The surface covered by this binder ran along one side of a helix, through a short turn and onto the neighbouring strands, taking in part of the loop near the end of the chain. It belonged to a DUF3253 domain-containing protein from Pseudomonadota, and the binder was a nanobody of 112 residues. All structures and binding outcomes described here were computed, and none was measured in an assay.

Target sequence: MIDSDPIDRISAAIMDYLAIRPQAADSLEGIHHWWINWAGQEAPLEMTQLALESLAAKGQLQVRLLAGREIWSRAPAKQG

Starting nanobody: EVQLVESGGGLVQAGGSLRLSCVASGIIISNKMIAWYRQPPGNERDWVATIYRGRTYYADSVKGRFTVSRDNAKNTLYLQMNSLEPEDTATYYCWDNYRDIWGQGTLVTVSS

Predicted structure:
Amino acid sequence: MIDSDPIDRISAAIMDYLAIRPQAADSLEGIHHWWINWAGQEAPLEMTQLALESLAAKGQLQVRLLAGREIWSRAPAKQG
Amino acid sequence: EVQLVESGGGLVQAGGSLRLSCVASGIIISNKMIAWYRQPPGNERDWVATIYRGRTYYADSVKGRFTVSRDNAKNTLYLQMNSLEPEDTATYYCWDNYRDIWGQGTLVTVSS
């Protein structure tokens, strides 16, 4: 992809992690630091937030509030 | 009990507009991720648009034609649909990402 959006690259990394560990769940900070291999080019935390929101907006992730914190995980299968 | 109830569907000619409503009860939607999906006849549900906090998200097929918005005082999500095409014919659902809850749907039929 010649002009890939940084948000798209981060989104792909998150979904790759979940493909291996489908039960994983964590906060923004946990996902940013532990799910993504930055290879020395760590993006701002806000970029990870936007990627998480984009994935959840499309129904790929679920966001739940636990004690006022957002916890992100794989979305459940949709019912017809 | 948490419920989402869609309304505003109907028959409209191509090029026309409709505004759909999704009224929520049992939850406060102002800080929830709430989305519109649609299911064309004989097909799977497709994502349409989502609102979360101060950001809105749209499928490429509806960008520039549809606008999602929220009235927090009425606990209601809206979908303004402009420049409707026959391909927009579907049952439209609202969805609460937080609780994984769907409404019953409202049918939109776009005639040529």

Residues are numbered sequentially along each chain, without an antibody numbering scheme. In the starting model, the nanobody's CDR2 lay against the target helix and reached the target's E70, while CDR3 met the strand from L61 to L65. M33 of CDR1 and the framework residue W47 also rested on the helix, and framework residues Y37 and W102 lay against the target's K78. Each mutant was built on the best design so far, called the baseline, and compared with it.

The first mutant was R55K/W95I. In CDR2, R55 had packed against the target's L50 and formed a salt bridge with its E53, while W95 of CDR3 had covered the target's G59. Relative to the baseline, the pair sharply lowered predicted affinity, left no reliable binding pose and was discarded. Lysine keeps the charge but lacks arginine's broad guanidinium group, and isoleucine covers much less surface than tryptophan. Either loss could have mattered.

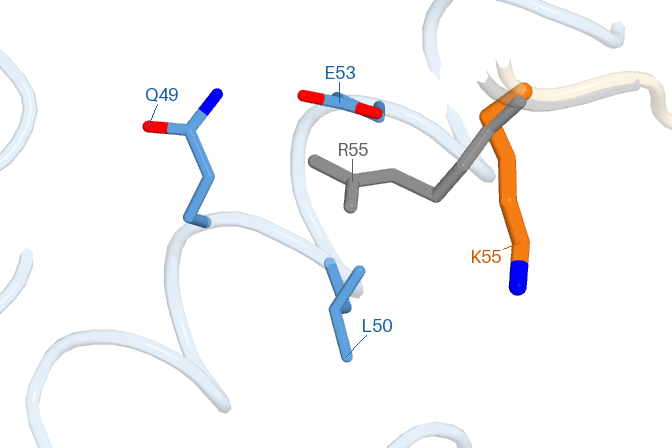
R55K near target Q49, L50 and E53, laid onto the earlier pose, with the old side chain gray, the new one orange and target residues blue, as in all close-ups. Only one of the repeated predictions is pictured each time, with dashes for its possible hydrogen bonds; the text counts only contacts that most of the models share.

Y52F/Y57A changed two CDR2 tyrosines. Y52 had leaned on the target's E53 and hydrogen-bonded to its E70. Y57 had hydrogen-bonded to that same E53 and lain along the helix up to the target's S54 and A57. Judged against the baseline, the mutant's modelled hold was far looser, and it could not be placed with confidence. Both hydroxyls and one ring had gone, which plausibly left the target's glutamates short of partners.

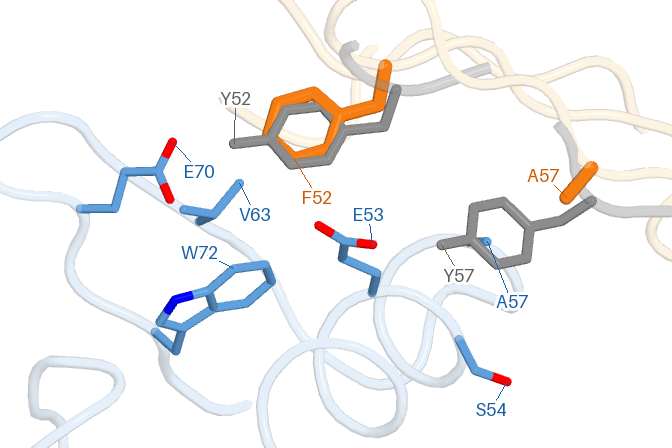
Y52F and Y57A with target E53, S54, A57, V63, E70 and W72.

In T50I/Y57L, the same helix-facing Y57 was replaced together with T50 of CDR2, which had touched the target's A57 and hydrogen-bonded to its backbone. So edited, the binder was predicted to bind much less strongly, and its position became uncertain. Neither isoleucine nor leucine has a side chain that can hydrogen-bond, so hydrophobic bulk was probably a poor exchange for the hydroxyls.

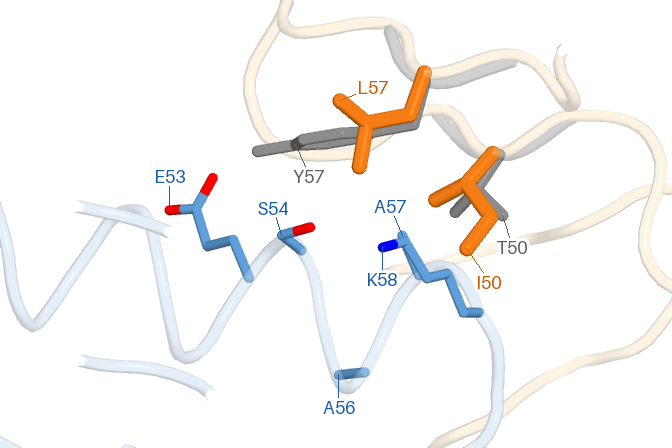
Y57L and T50I laid onto the earlier pose, beside target E53, S54, A56, A57 and K58.

T50I/Y98F again removed the threonine bonded to the target's A57, this time along with the hydroxyl of Y98, a CDR3 residue lying across the target's V63, R64 and L65. Following these substitutions, computed binding was greatly reduced, with no dependable pose. The two mutants carrying T50I had fared alike, which cast suspicion on it without clearing its partners.

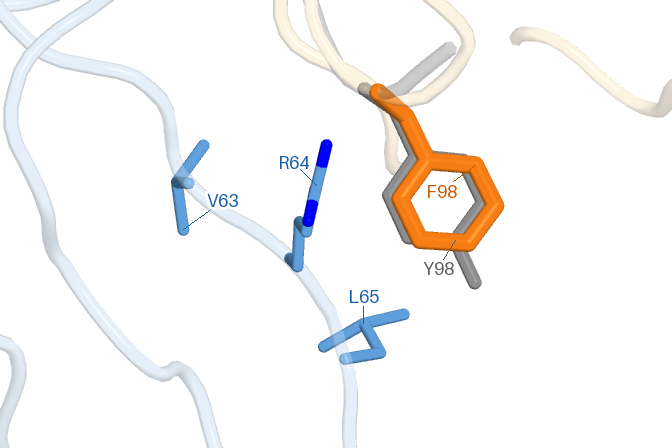
Y98F laid onto the earlier pose, next to target V63, R64 and L65.

Y52Q/N97Q combined a change to the tyrosine spanning the target's E53 and E70 with one in CDR3. There, N97 had hydrogen-bonded to the backbone of the target's L61 and V63, and had both touched its Q62 and bonded to it through the nanobody backbone. Carrying the pair, the binder formed a far weaker predicted interaction than the baseline, and no convincing complex emerged. Backbone groups offer little freedom of position, so even one extra methylene at 97 may have been disruptive, as may the loss of the ring at 52.

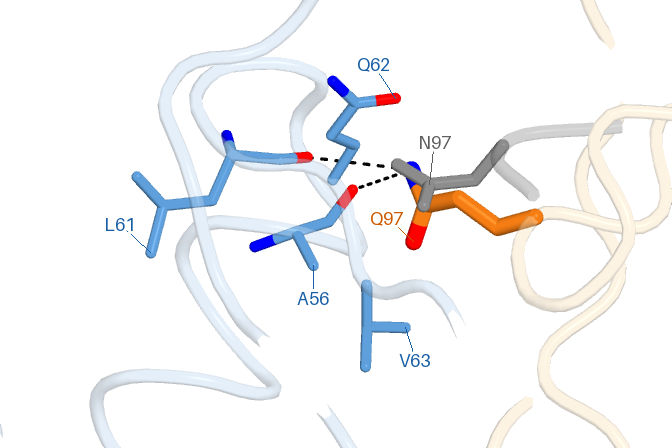
N97Q with target A56, L61, Q62 and V63.

N31D/R53D introduced two acidic residues. N31 in CDR1 had only grazed the target's L65, whereas R53 in CDR2 had made a salt bridge with the target's E70. The binder was expected to bind much less tightly, and the model found no settled orientation for it. Repulsion was a reasonable suspect, since the new negative charges were added near the target's E53 and E70.

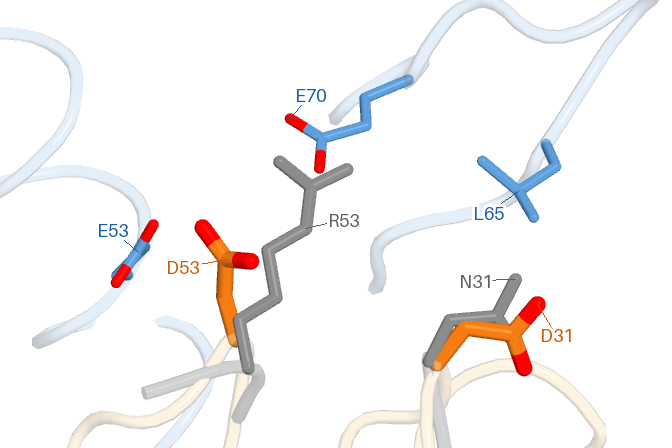
R53D and N31D laid onto the earlier pose, with target E53, L65 and E70.

T50S/Y98N shortened the residue bonded to the backbone of the target's A57 and removed the ring lying over its V63, R64 and L65. These substitutions raised predicted affinity, and the mutant became the baseline. S50 kept the contacts of threonine, while N98 gave up the ring's packing and made a hydrogen bond through its own backbone to the target's Q62. Elsewhere, the nanobody's N31 settled against the target's L65, and its Y52 reached the target's V63. Smaller side chains may have let the loops sit closer, although neither substitution could be credited alone.

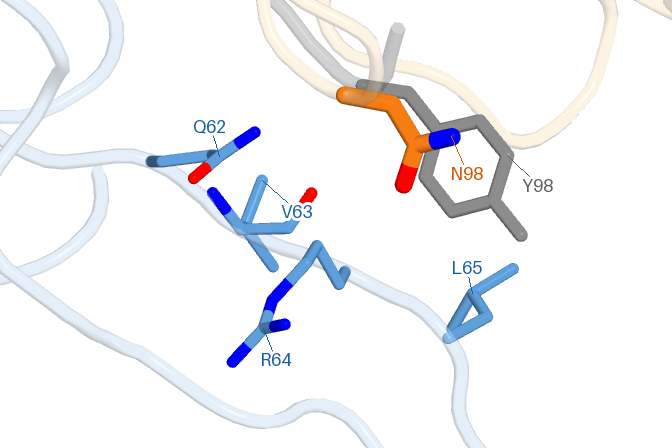
Y98N beside target Q62, V63, R64 and L65.

N31Y/N97W put aromatic rings in place of N31, now resting on the target's L65, and N97, bonded to the strand from L61 to V63. Against the new baseline, the modelled hold was far looser, with no trustworthy pose, and the mutant was dropped. Tryptophan cannot reproduce the compact donor and acceptor pair of an asparagine amide, and either ring might have crowded the strand.

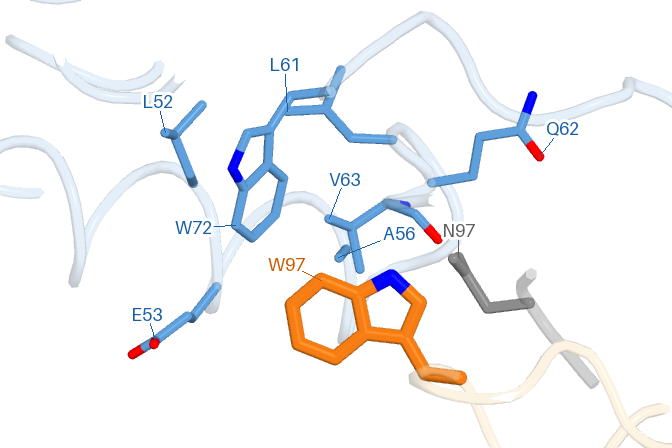
N97W among target L52, E53, A56, L61, Q62, V63 and W72.

N31R/N98I altered the same CDR1 neighbour of the target's L65, along with N98, whose backbone had bonded to the target's Q62. This binder was predicted to bind much less strongly and had no well-defined placement. Branched isoleucine may have distorted CDR3, or the long arginine may have fitted poorly at 31, but there were no contacts from which to decide.

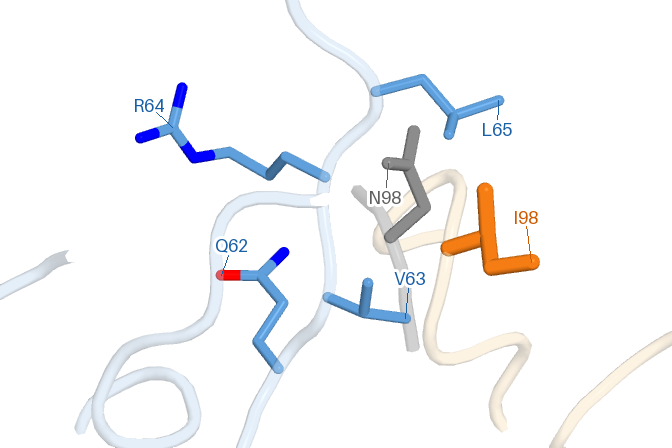
N98I with target Q62, V63, R64 and L65.

Y52H/N98R replaced Y52, by then touching the target's E53, V63 and E70, and the N98 that bonded to its Q62. Computed binding was again greatly reduced, and the pose was unresolved. Histidine has a shorter reach than tyrosine and may have missed the target's E70, while arginine at 98 would have brought a positive charge near the target's R64.

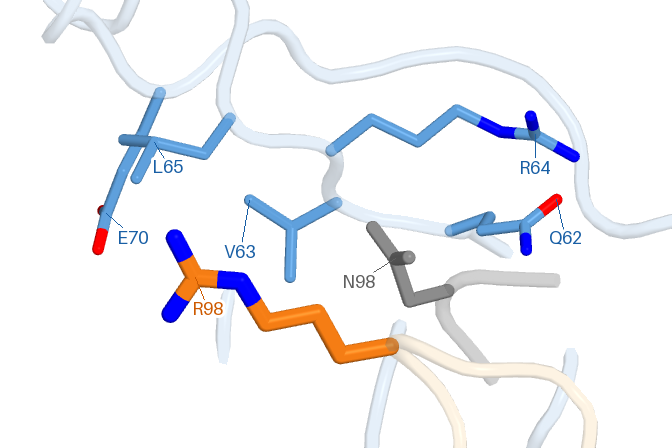
N98R near target Q62, V63, R64, L65 and E70.

R53Q, a single substitution, neutralized the arginine paired with the target's E70. The predicted interaction roughly matched that of the baseline, which was retained. Q53 barely reached the glutamate, so the salt bridge seemed to have contributed little, as is common for ion pairs open to water. The earlier result with N31D/R53D was therefore more likely due to added negative charge or the change at 31 than to the missing bridge.

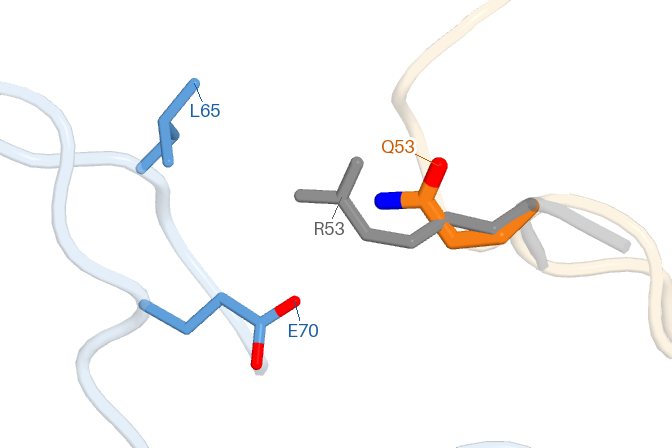
R53Q with target L65 and E70.

Y57V/D100V removed the tyrosine lying on the target's E53, S54 and A57, and the CDR3 aspartate that touched the target's P76. The binder was expected to bind much less tightly, and could not be docked convincingly. Valine, like alanine and leucine before it, offered neither ring nor hydroxyl at 57. The pattern suggested a need for tyrosine, though each of these mutants carried a second substitution.

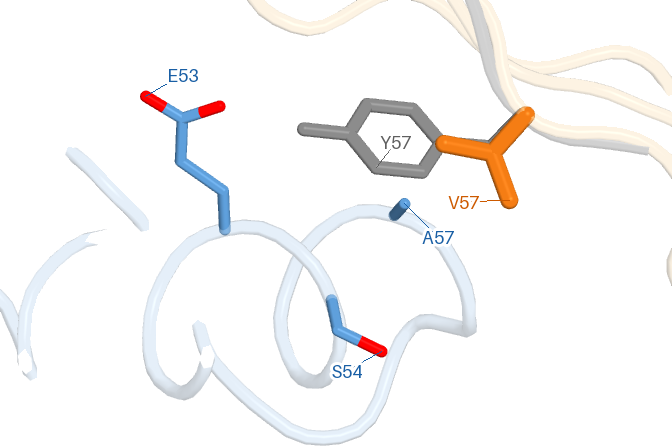
Y57V laid onto the earlier pose, facing target E53, S54 and A57.

N97Q/R99G lengthened the asparagine bonded to the target's L61 to V63 and removed a CDR3 arginine that had only brushed its Q62. The pair sharply lowered predicted affinity and was not kept. Q97 still bonded to the backbone of the target's L61 and V63 and also reached that of A56, while G99 made no lasting contact. However, the backbone bonds from nanobody positions 97 and 98 to the target's Q62 disappeared, as did the packing of M33 on the target's E53 and of D100 on its P76. The longer amide or the flexible glycine had probably shifted the loop, so a new hydrogen bond came with losses all around it.

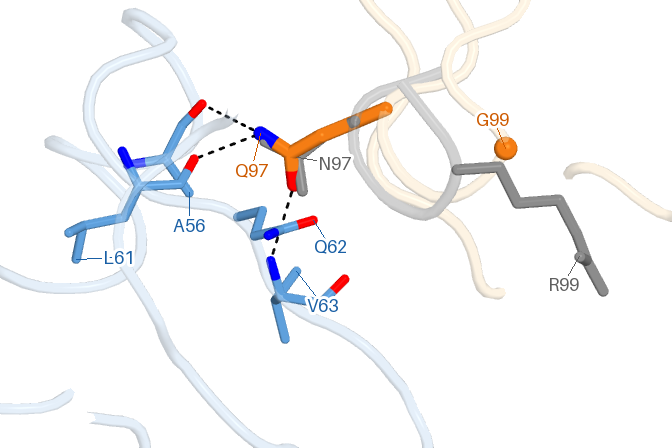
N97Q and R99G with target A56, L61, Q62 and V63.

N31T/Y52R changed the asparagine on the target's L65 and the tyrosine against its E53, V63 and E70. The mutant's modelled hold was looser than the baseline's, and it was set aside. T31 made no steady contact, while R52 formed salt bridges with both target glutamates. Yet the nanobody's R55 lost its contacts with the target's L50 and E53, and M33 also came away from E53. The new arginine may simply have displaced an existing partner while giving up the ring's packing.

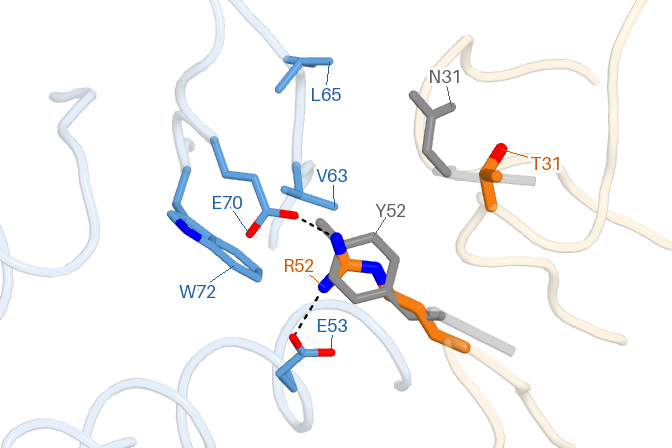
Y52R and N31T with target E53, V63, L65, E70 and W72.

K32I/N98Q replaced a CDR1 lysine that had no regular contact with the target, and lengthened the N98 bonded to the target's Q62. This binder was predicted to bind more strongly and became the baseline. Q98 kept the backbone bond to Q62, packed against the target's R64 and hydrogen-bonded to the backbone of its L65. I32 made no steady contact either. The visible gains were at 98, but this mutant alone could not show which substitution was responsible.

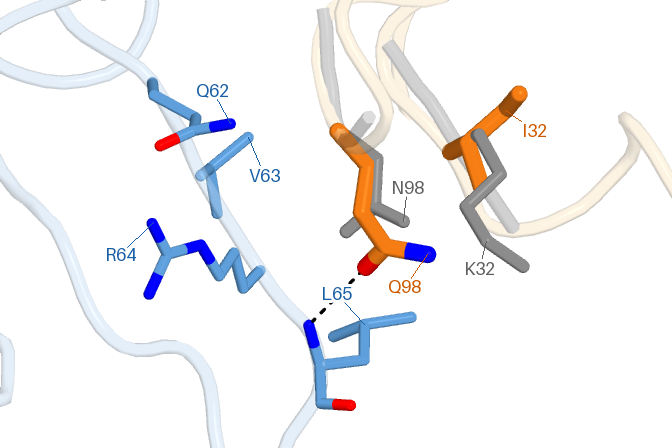
N98Q and K32I with target Q62, V63, R64 and L65.

Q98N then restored the shorter amide in place of the glutamine touching the target's Q62, R64 and L65, leaving I32 as it was. Computed binding was enhanced, and this mutant took over as the baseline. N98 lost the packing on R64 but held the bonds to Q62 and the L65 backbone. The nanobody's W95 gained contact with the target's K78, while N31 left the target's L65 and Y37 lost a bond to the backbone of its K58.

This design differed from the T50S/Y98N baseline only by K32I, so the improvement over that design belonged to the isoleucine. Direct contacts did not explain its effect, and it may have helped by shaping CDR1 or supporting the neighbouring loops.

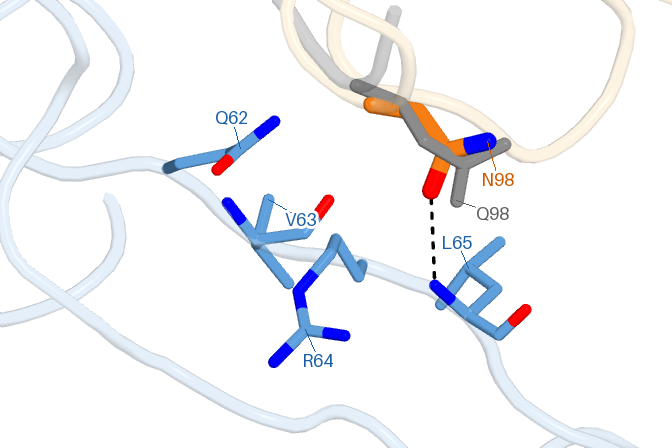
Q98N beside target Q62, V63, R64 and L65.

R55Y exchanged the arginine that lay on the target's L50 and paired with its E53 for an aromatic residue. The predicted interaction was weaker than the baseline's, so arginine stayed. Y55 found no stable contact, the nanobody's Y57 lost its hydrogen bond to the target's E53, and Y52 lost packing on the target's V63 and E70. Unlike R53, this arginine appeared to hold the surrounding CDR2 contacts in place.

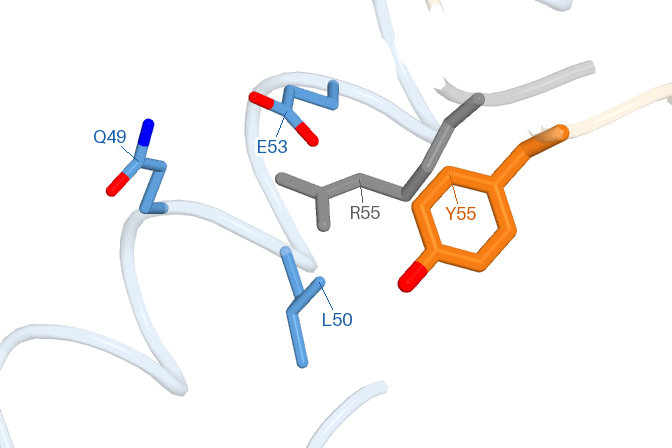
R55Y near target Q49, L50 and E53.

S50T/Y57F returned a methyl group to the residue bonded to the target's A57, and took the hydroxyl from the tyrosine bonded to its E53. The binder was expected to bind less tightly, and the baseline stood. T50 made the same contacts as serine. F57 still lay along the helix but could not bond to the glutamate, and N98 lost its bond to the backbone of the target's L65. The missing hydroxyl was a plausible cause, though threonine may have shared the blame.

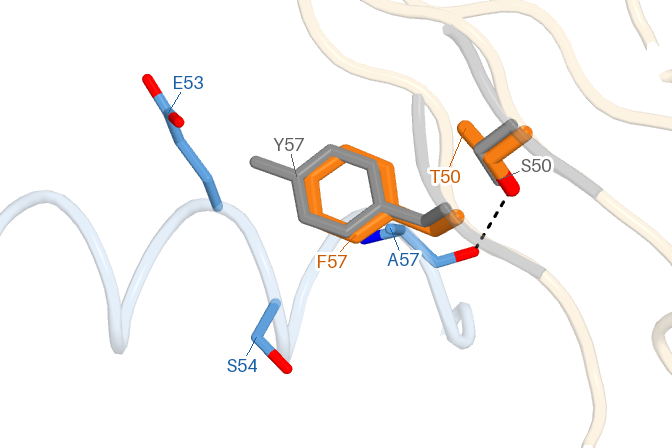
Y57F and S50T with target E53, S54 and A57.

Y52F, made alone, removed the hydroxyl from the ring that touched the target's E53, V63 and E70 and hydrogen-bonded to E70. It lowered predicted affinity and was not adopted. F52 retained only the packing on the target's E53. The hydroxyl therefore seemed both to supply a bond and to hold the ring against the strands.

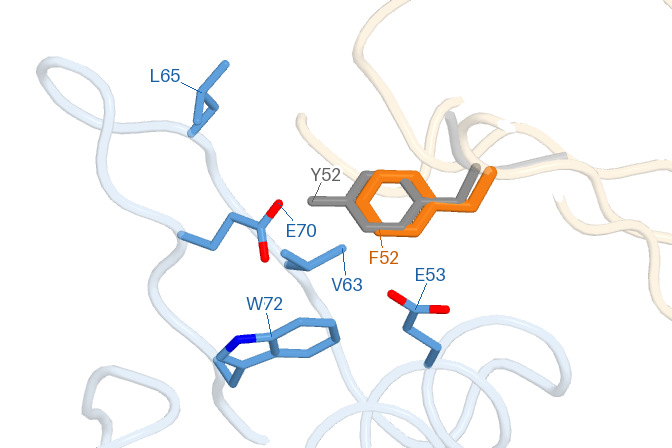
Y52F with target E53, V63, L65, E70 and W72.

The best design overall was the one reached with Q98N, which differed from the start by K32I/T50S/Y98N. It was predicted to bind far better than the starting nanobody, and its interface was modelled with confidence.

Final nanobody: EVQLVESGGGLVQAGGSLRLSCVASGIIISNIMIAWYRQPPGNERDWVASIYRGRTYYADSVKGRFTVSRDNAKNTLYLQMNSLEPEDTATYYCWDNNRDIWGQGTLVTVSS

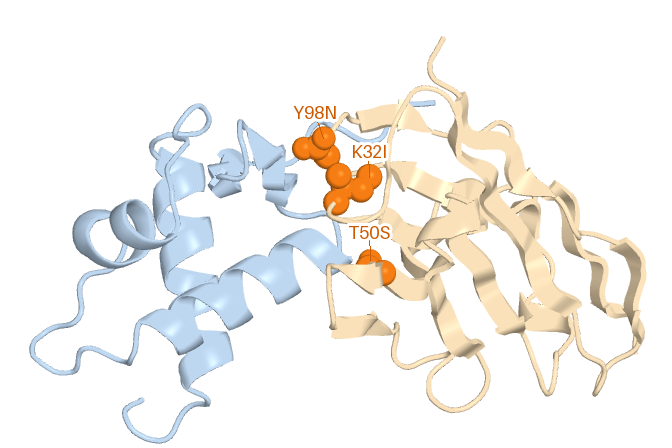
The whole final complex, with the target pale blue, the binder pale orange and the side chains that differ from the start as orange spheres.

Taken together, the predictions favored a binder that met the target's E53 and E70 with tyrosines at 52 and 57 and an arginine at 55, while the charge at 53 was dispensable. Against the backbone of the target's A57 they favored a small hydroxyl residue at 50, with serine in the best design. Along the strand from L61 to L65 they favored short amides, asparagine at both 97 and 98, and away from direct contact they preferred isoleucine to lysine at 32. The nanobody's M33, Y37, W47, W95, D100 and W102 completed the modelled interface, though none was tested alone.

The predictions argued against stripping the CDR2 hydroxyls or replacing R55. On the less certain evidence of paired substitutions, they also disfavored acidic residues near the target's glutamates, larger side chains at 97, and isoleucine or arginine at 98.